The starting design is a 75-residue helical minibinder set against bacterial peptide deformylase, the enzyme that removes the formyl group from newly made proteins. All structures and binding effects described here are computed, and none is measured.

Target sequence: MAILKIAQMGNPVLRRKADPVPVKSIKSPMVQRFIDDLVETMREYHGVGLAAPQVHESLQVLVIEAQENPRYPQVPNIPLTVLINPTVELVSQDMEQDWEGCLSIPDIRGKVPRHREVRVRAYDREGKPLDFSAKDFFARVIQHESDHLQGILFLDRMPRLDTLTYLAEYQRYWVKE

Starting binder sequence: DPDDEPLSPEEEERLFRLLEKTLEKMKFQGIDPNEPLFREVRQLIEEMKEQGYTPDLMRRGRKAFRRGRAVTAQF

Predicted structure:
Amino acid sequence: MAILKIAQMGNPVLRRKADPVPVKSIKSPMVQRFIDDLVETMREYHGVGLAAPQVHESLQVLVIEAQENPRYPQVPNIPLTVLINPTVELVSQDMEQDWEGCLSIPDIRGKVPRHREVRVRAYDREGKPLDFSAKDFFARVIQHESDHLQGILFLDRMPRLDTLTYLAEYQRYWVKE
Amino acid sequence: DPDDEPLSPEEEERLFRLLEKTLEKMKFQGIDPNEPLFREVRQLIEEMKEQGYTPDLMRRGRKAFRRGRAVTAQF
Repeated sequence: MAILKIAQMGNPVLRRKADPVPVKSIKSPMVQRFIDDLVETMREYHGVGLAAPQVHESLQVLVIEAQENPRYPQVPNIPLTVLINPTVELVSQDMEQDWEGCLSIPDIRGKVPRHREVRVRAYDREGKPLDFSAKDFFARVIQHESDHLQGILFLDRMPRLDTLTYLAEYQRYWVKE
Repeated sequence: DPDDEPLSPEEEERLFRLLEKTLEKMKFQGIDPNEPLFREVRQLIEEMKEQGYTPDLMRRGRKAFRRGRAVTAQF
């Protein structure tokens, strides 16, 4: 397994619409090794999600995994999730603003409106179809990562840029107790 | 207040480990060690090692963990 290089904002790969993975190819050794490398890269960079374009591969593959809640140590918040060729349907018009950061936009944070609930259709890493609903933080991460597959960065989703903030300022003035 | 609710010994040990990971993330992201949150997380880890998992340390630890997760989260 390898740690892949992160593409930084300004790299054209982050603005390209990613190609679907042919369903017949999902279980191939090449795709499976790429998925392993993507997961290991997300973990090494301590990310909650990572999409293939962020590692210079214009493919419709994303991975998500979030830290455990101390209150419920036996149940992780979001178990490792691999989505291939995802389609994201906006179920609720209800939107919530919250802070996001991106591995491809280092040191920058911003408040981004996202839909509170989405319905996801995709394939898992075994090539099996997935169809599920996601809410709140999980929905937010799915929307963020699936946007990468369309060449969309979180900056594009901010209606105004007045919360665009460097990490140090974010930590000092915006993170609430 | 949820931060005042007692944690089990397993939950206390996990919180300690999550704070250690938070410190590693802050270092990885190049956060200045003199930043107040960085110092607080480091201090809490040291106090927990020295004093054990007192209720005050658990309350402060849960707050620091949530703030650290917010600061270090990357999508």

The binder's tail lies along the target's V48 and G101, held by backbone hydrogen bonds, and ends with F75 in a pocket lined by the target's V48, E100, F137, R140, V141 and H144. Just before the tail, helix 3 meets the target's R109, Y170 and V175. The binder's opening loop and helix 1 run past the target's E68–R71 loop, and helix 1 continues to the target's Y45 and H46.

## Variant 1: E11D/R14F

Here E11D/R14F keeps predicted binding about steady. In helix 1, the shorter D11 preserves the salt bridge to the target's R71, while F14 gives up the one to E68 and rests against N69. That lost charge pair may be dispensable, or offset by the new contacts. The starting design stays.

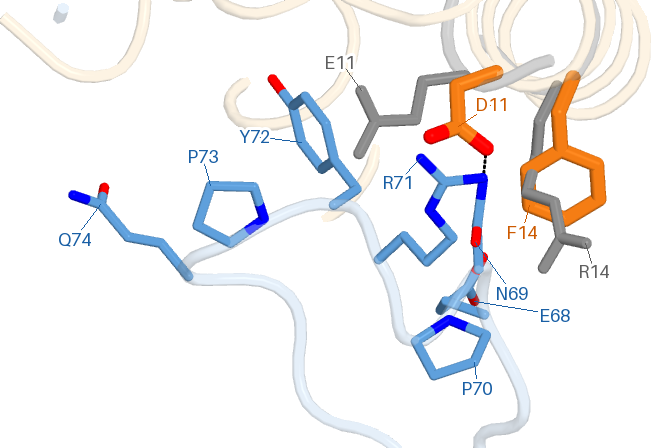
E11D/R14F by the target's E68–Q74 loop, with old side chains in gray, new ones in orange and target residues in blue. Here and below, any dashes link polar atoms that lie close in one sampled model; the text counts only contacts that most of the models share.

## Variant 2: L7Q/Q74F

Note on L7Q/Q74F: predicted binding goes down. The binder's L7 originally leans on the target's R71, and its Q74 hydrogen-bonds to the backbone of the target's V48 and C102. The variant cannot be placed reliably, so contacts cannot show which mutation is responsible. Neither is kept.

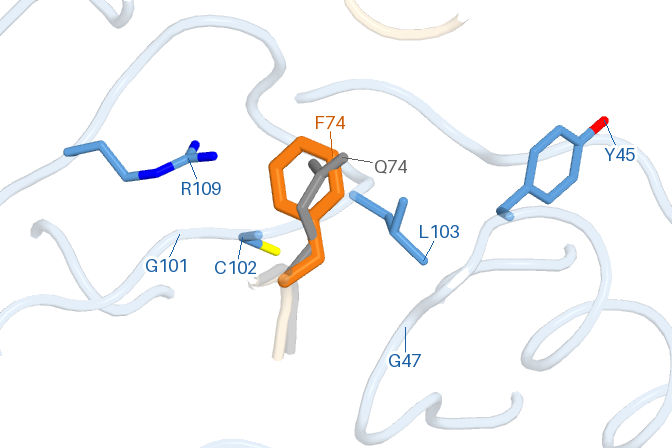
Q74F near the target's G101, C102, L103 and R109.

## Variant 3: F65K

The modelled grip of the F65K variant on the target loosens sharply, and its position becomes uncertain. The binder's F65, in helix 3, only grazes the target's E68, so direct contacts explain little. The ring may support the binder's own fold in a way that charged lysine cannot. F65 stays.

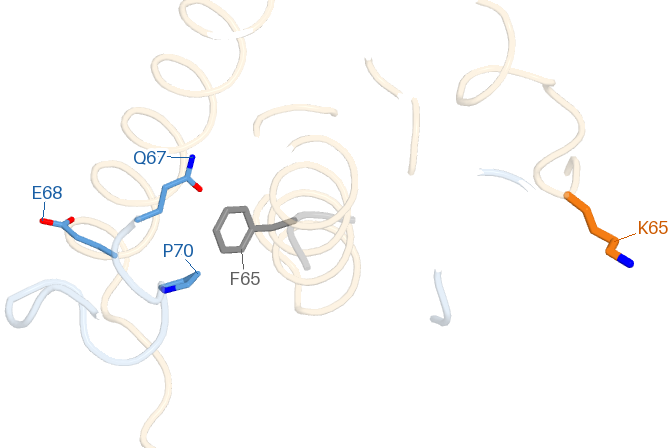
F65K, laid onto the earlier design's pose, near the target's Q67, E68 and P70.

## Variant 4: L15F/F75N

The binder receives L15F/F75N, and the predicted outcome is a steep decline, with no dependable placement. L15 of helix 1 had rested on the target's P70, and F75 had filled the pocket. Small, polar asparagine is probably a poor substitute for the ring, though the added bulk at 15 could also hurt. The pair is dropped.

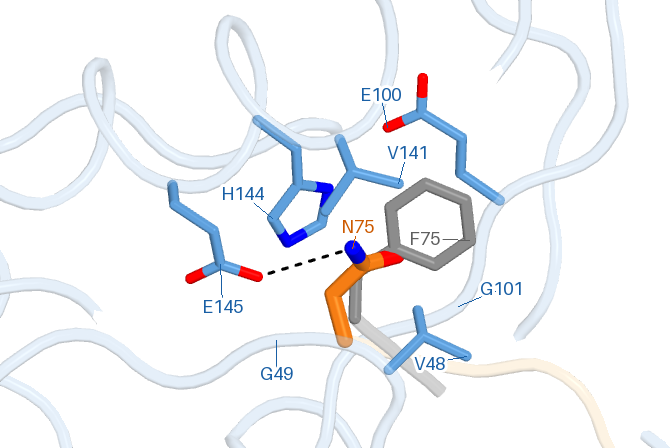
F75N among the target's V48, E100, V141 and H144.

## Variant 5: A73D/F75M

In the model, A73D/F75M appears to be neutral for binding. In the tail, D73 reaches the target's V48. M75 loses the ring's contacts with the target's V48, F137 and R140, but keeps E100, V141 and H144 and adds backbone hydrogen bonds to Q54 and L103. A flexible hydrophobic side chain seems acceptable here, at least alongside D73. The starting design remains the best so far.

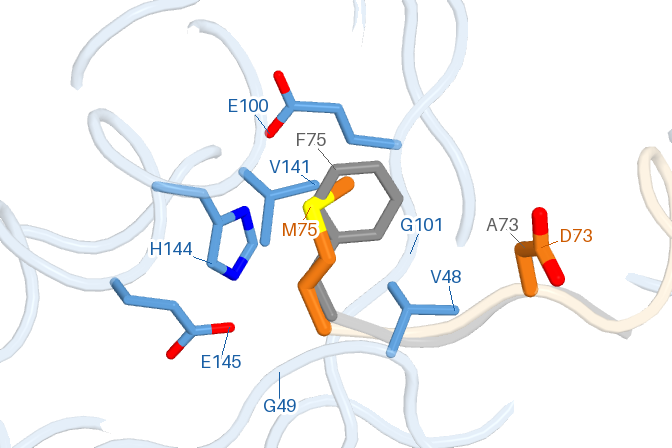
A73D/F75M near the target's V48, G101, V141 and H144.

## Variant 6: R14K/F75R

With R14K/F75R, the modelled complex seems far more loosely bound, and no reliable arrangement emerges. Lysine conserves the charge that pairs the binder's position 14 with the target's E68. The likelier cause is therefore arginine at 75, which brings a charge to a partly nonpolar pocket already bordered by the target's R140. Both are discarded.

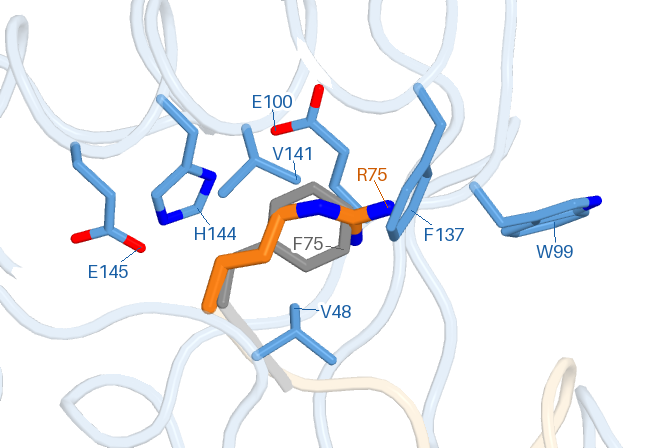
F75R near the target's E100, F137, V141 and H144.

## Variant 7: Q29E/F75Q

Here Q29E/F75Q lowers predicted binding. E29, in helix 1, settles against the target's L167. The binder's Q75 makes the same backbone hydrogen bonds as methionine and touches the target's V48, V141 and H144. Its polar amide may suit the pocket less well, although a new charge beside leucine could share the blame. Neither is carried forward.

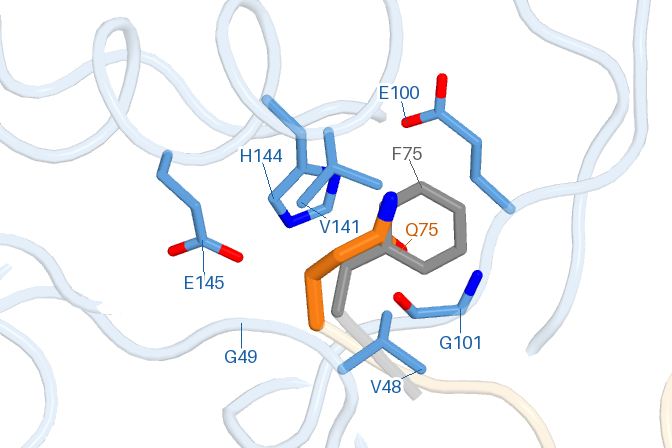
F75Q among the target's V48, G101, V141 and H144.

## Variant 8: D4L/A73V

Note on D4L/A73V: predicted binding goes up. Position 4, in the binder's opening loop, has no lasting target contact before or after. In the tail, A73 only brushes the target's G101 and R109, whereas V73 sits against V48. This hydrophobic pairing plausibly explains the gain, but it is not tested apart from D4L. The variant becomes the best design so far.

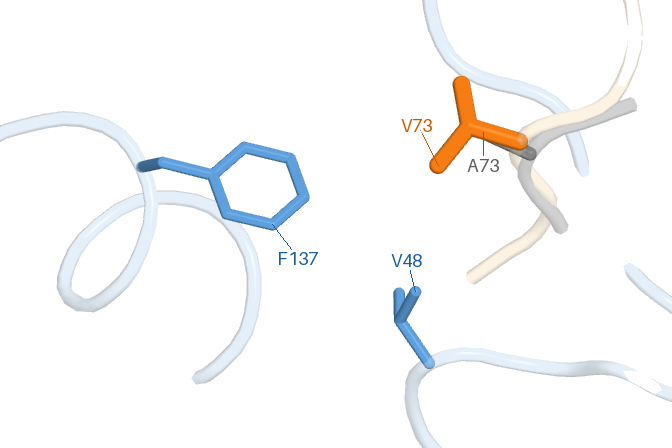
A73V beside the target's V48 and F137.

## Variant 9: A70V

The computed grip of the A70V variant on the target loosens greatly. This helix 3 residue keeps its backbone hydrogen bond to the target's Y170, but its side chain now presses on Y170 instead of V175. Branched valine may be too bulky for such a close approach, and it is also less comfortable in a helix. Alanine stays.

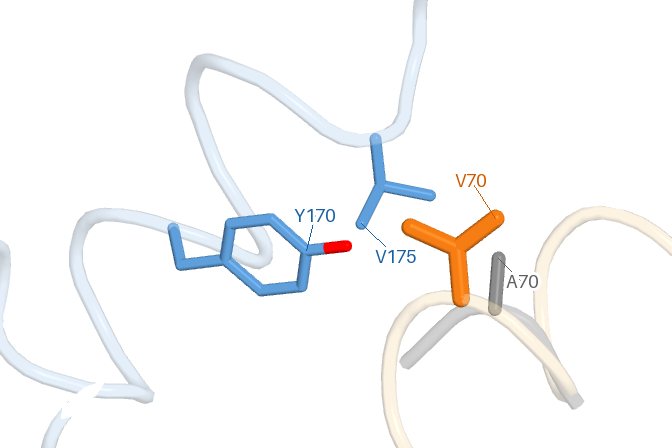
A70V with the target's Y170 and V175.

## Variant 10: L7N/E24Q

The next change is L7N/E24Q, and the predicted outcome is a decline. The binder's N7 hardly reaches the target's R71, and Q24 in helix 1 slips away from the target's H46. The binder's E35 also loses a hydrogen bond to the target's Q171. Weaker contact at either mutated site could be responsible, and the pair is dropped.

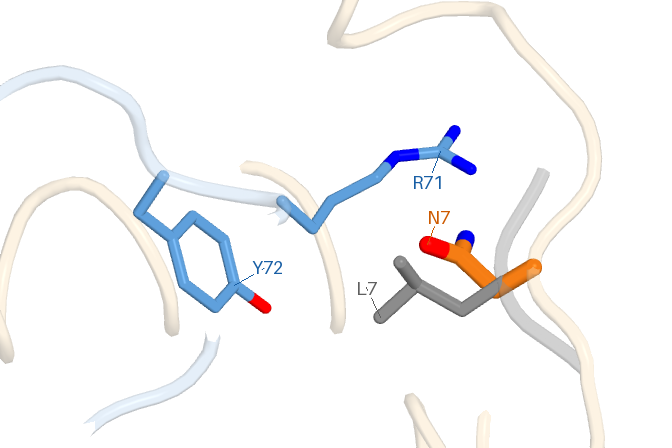
L7N near the target's R71 and Y72.

## Variant 11: R69W

According to the calculation, R69W appears to boost binding. In helix 3, arginine lies against the target's V75 and P76, while tryptophan meets E68 and F137. Since the target's F137 also lines the tail's pocket, the broad indole ring probably extends that hydrophobic patch. R69W joins D4L/A73V in the best design so far.

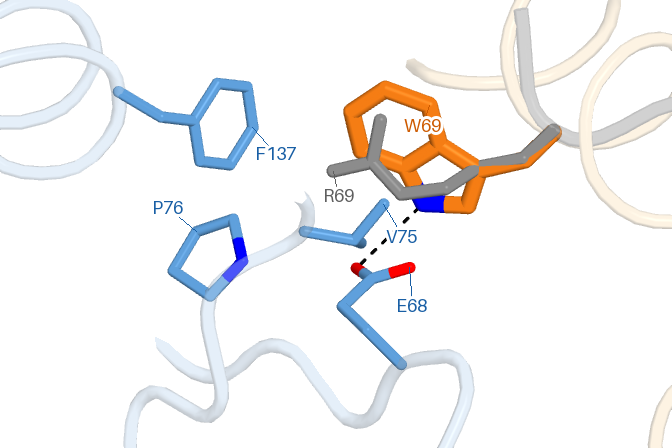
R69W among the target's E68, V75, P76 and F137.

## Variant 12: Q74F

With Q74F alone, the modelled complex seems more loosely bound. The binder's F74 keeps the backbone pairing with the target's V48 and spreads over G101, C102, L103, P106 and R109. However, it loses glutamine's hydrogen bond to the C102 backbone, and the wider contact apparently does not make up for it. Glutamine stays.

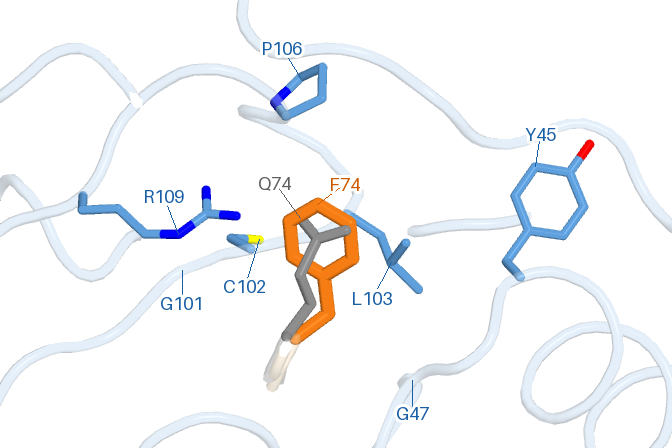
Q74F beside the target's G101, C102, L103, P106 and R109.

## Variant 13: V71T/Q74F

Here V71T/Q74F lowers predicted binding. The binder's F74 again lacks the hydrogen bond to the target's C102. In helix 3, T71 retains the backbone bond to the target's R109 but loses touch with V175. Because Q74F is unfavorable by itself, the effect of threonine remains unclear. Neither is kept.

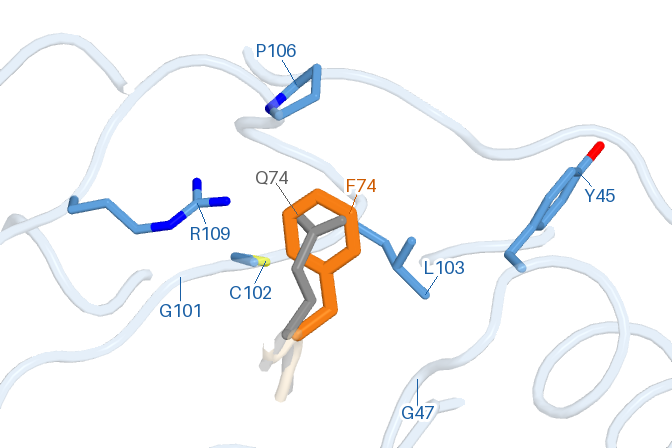
Q74F near the target's C102, L103 and P106.

## Variant 14: R62E

Note on R62E: predicted binding stays about the same. In helix 3, E62 keeps arginine's hydrogen bond to the target's Y72 and adds a salt bridge to R71. Meanwhile the binder's E5 loses its own bridge to that arginine, so one charge pair may simply replace another. R62 is retained.

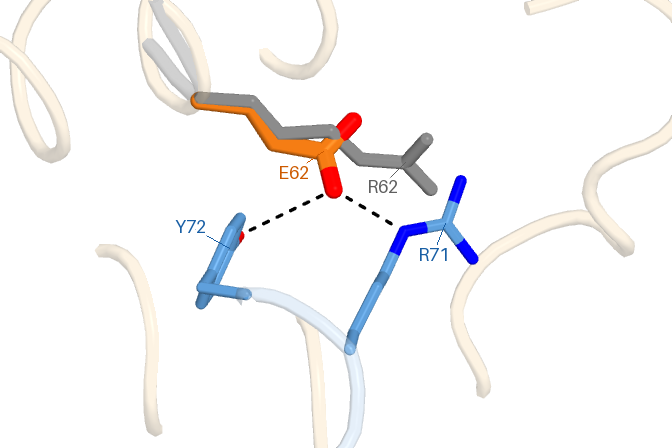
R62E beside the target's R71 and Y72.

## Variant 15: D3L/L7D

The predicted grip of the D3L/L7D variant on the target neither tightens nor loosens. In the binder's opening loop, L3 makes no stable target contact, and D7 forms a salt bridge with the target's R71. Again the binder's E5 loses its bridge, suggesting another even exchange. The best design so far is unchanged.

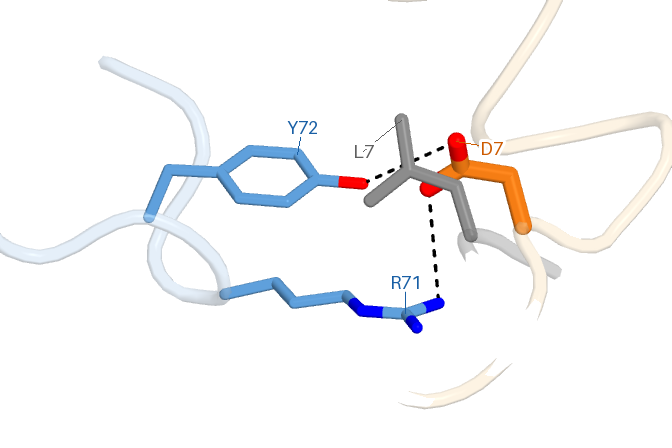
L7D beside the target's R71 and Y72.

## Variant 16: L18W/Q29L

Helix 1 receives L18W/Q29L, and the predicted outcome is an improvement. Where the binder's L18 only skims the target loop, W18 lies against its E68, N69 and P73. L29 trades a hydrogen bond to the target's R109 for hydrophobic contact with L167. The binder's L7, E11 and R14 now engage the target's P73 and Q74 as contacts with R71 fall away. Better nonpolar coverage at either site could explain the gain, and both mutations enter the best design so far.

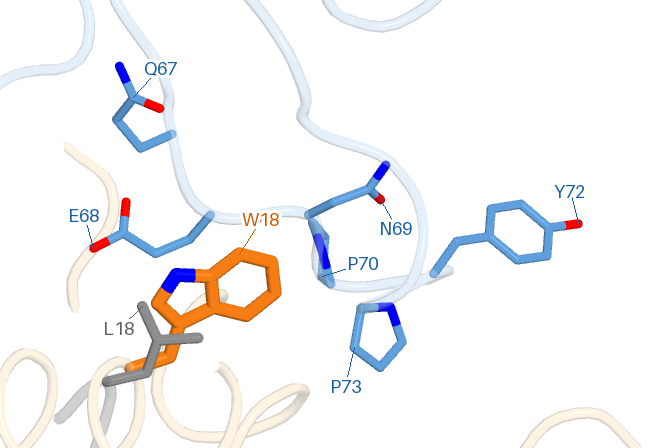
L18W against the target's E68, N69, P70 and P73.

## Variant 17: L7F

In the prediction, L7F appears to compromise binding. The binder's L7 touches the target's P73, but F7 turns to R71. Earlier bonds to that arginine return, while the binder's E11, R14 and W18 lose their contacts with the target's P73 and Q74. The larger ring seems to disturb the arrangement around W18, so leucine stays.

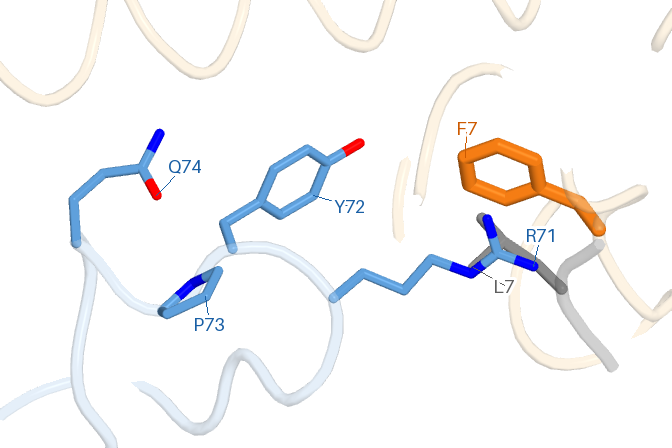
L7F near the target's R71, Y72, P73 and Q74.

## Variant 18: F65P

With F65P, the modelled complex seems much more loosely bound, and the binder has no well-defined position. Its F65 by now rests against the target's E68 and P70. Proline removes that ring and probably disrupts helix 3, since it cannot donate a backbone hydrogen bond. As with lysine, loss of the ring's support may matter too. The mutation is discarded.

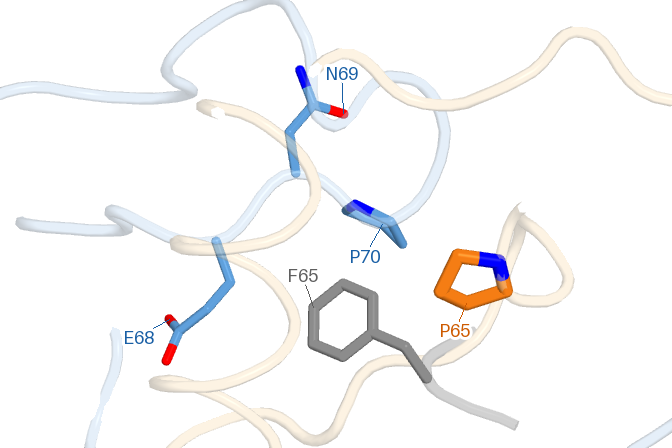
F65P, laid onto the earlier design's pose, near the target's E68, N69 and P70.

## What the target asks of a binder

The best design overall is variant 16, which carries D4L/L18W/Q29L/R69W/A73V. Its interface is modelled with confidence, and its predicted binding is far better than the starting design's.

Final binder sequence: DPDLEPLSPEEEERLFRWLEKTLEKMKFLGIDPNEPLFREVRQLIEEMKEQGYTPDLMRRGRKAFRRGWAVTVQF

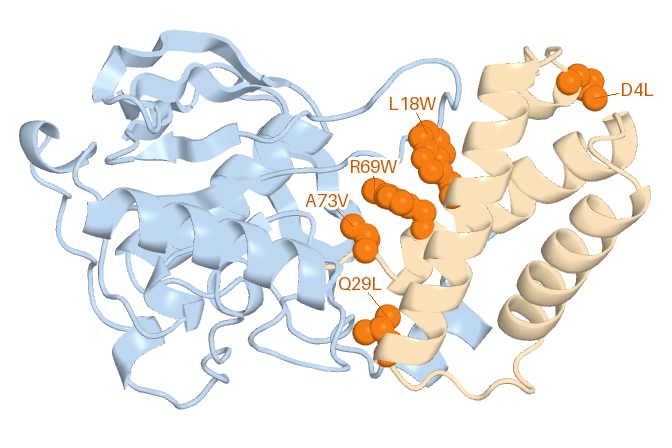
The whole final complex, with the target in pale blue, the binder in pale orange and side chains that differ from the start as orange spheres.

The predictions favor a tail that pairs its backbone with the target's V48 and G101 and fills the pocket by V141 and H144 with a hydrophobic residue. Phenylalanine serves at binder position 75, and methionine may too, whereas every variant with a polar or charged residue there fares worse, though each carries a second mutation. Position 74 does better with glutamine, which can hydrogen-bond, than with phenylalanine.

Around this anchor, the predictions favor nonpolar surface on the binder: W69 against the target's F137 and, with less certain individual credit, V73 against V48, W18 against the E68–P73 loop and L29 against L167. Helix 3 is best left with its ring at 65 and small alanine at 70, and the opening loop prefers leucine to phenylalanine at 7. Rearranging salt bridges around the target's R71 brings no predicted gain. The main things to avoid are a polar residue in the pocket, a branched side chain crowding the target's Y170, and lysine or proline at binder position 65.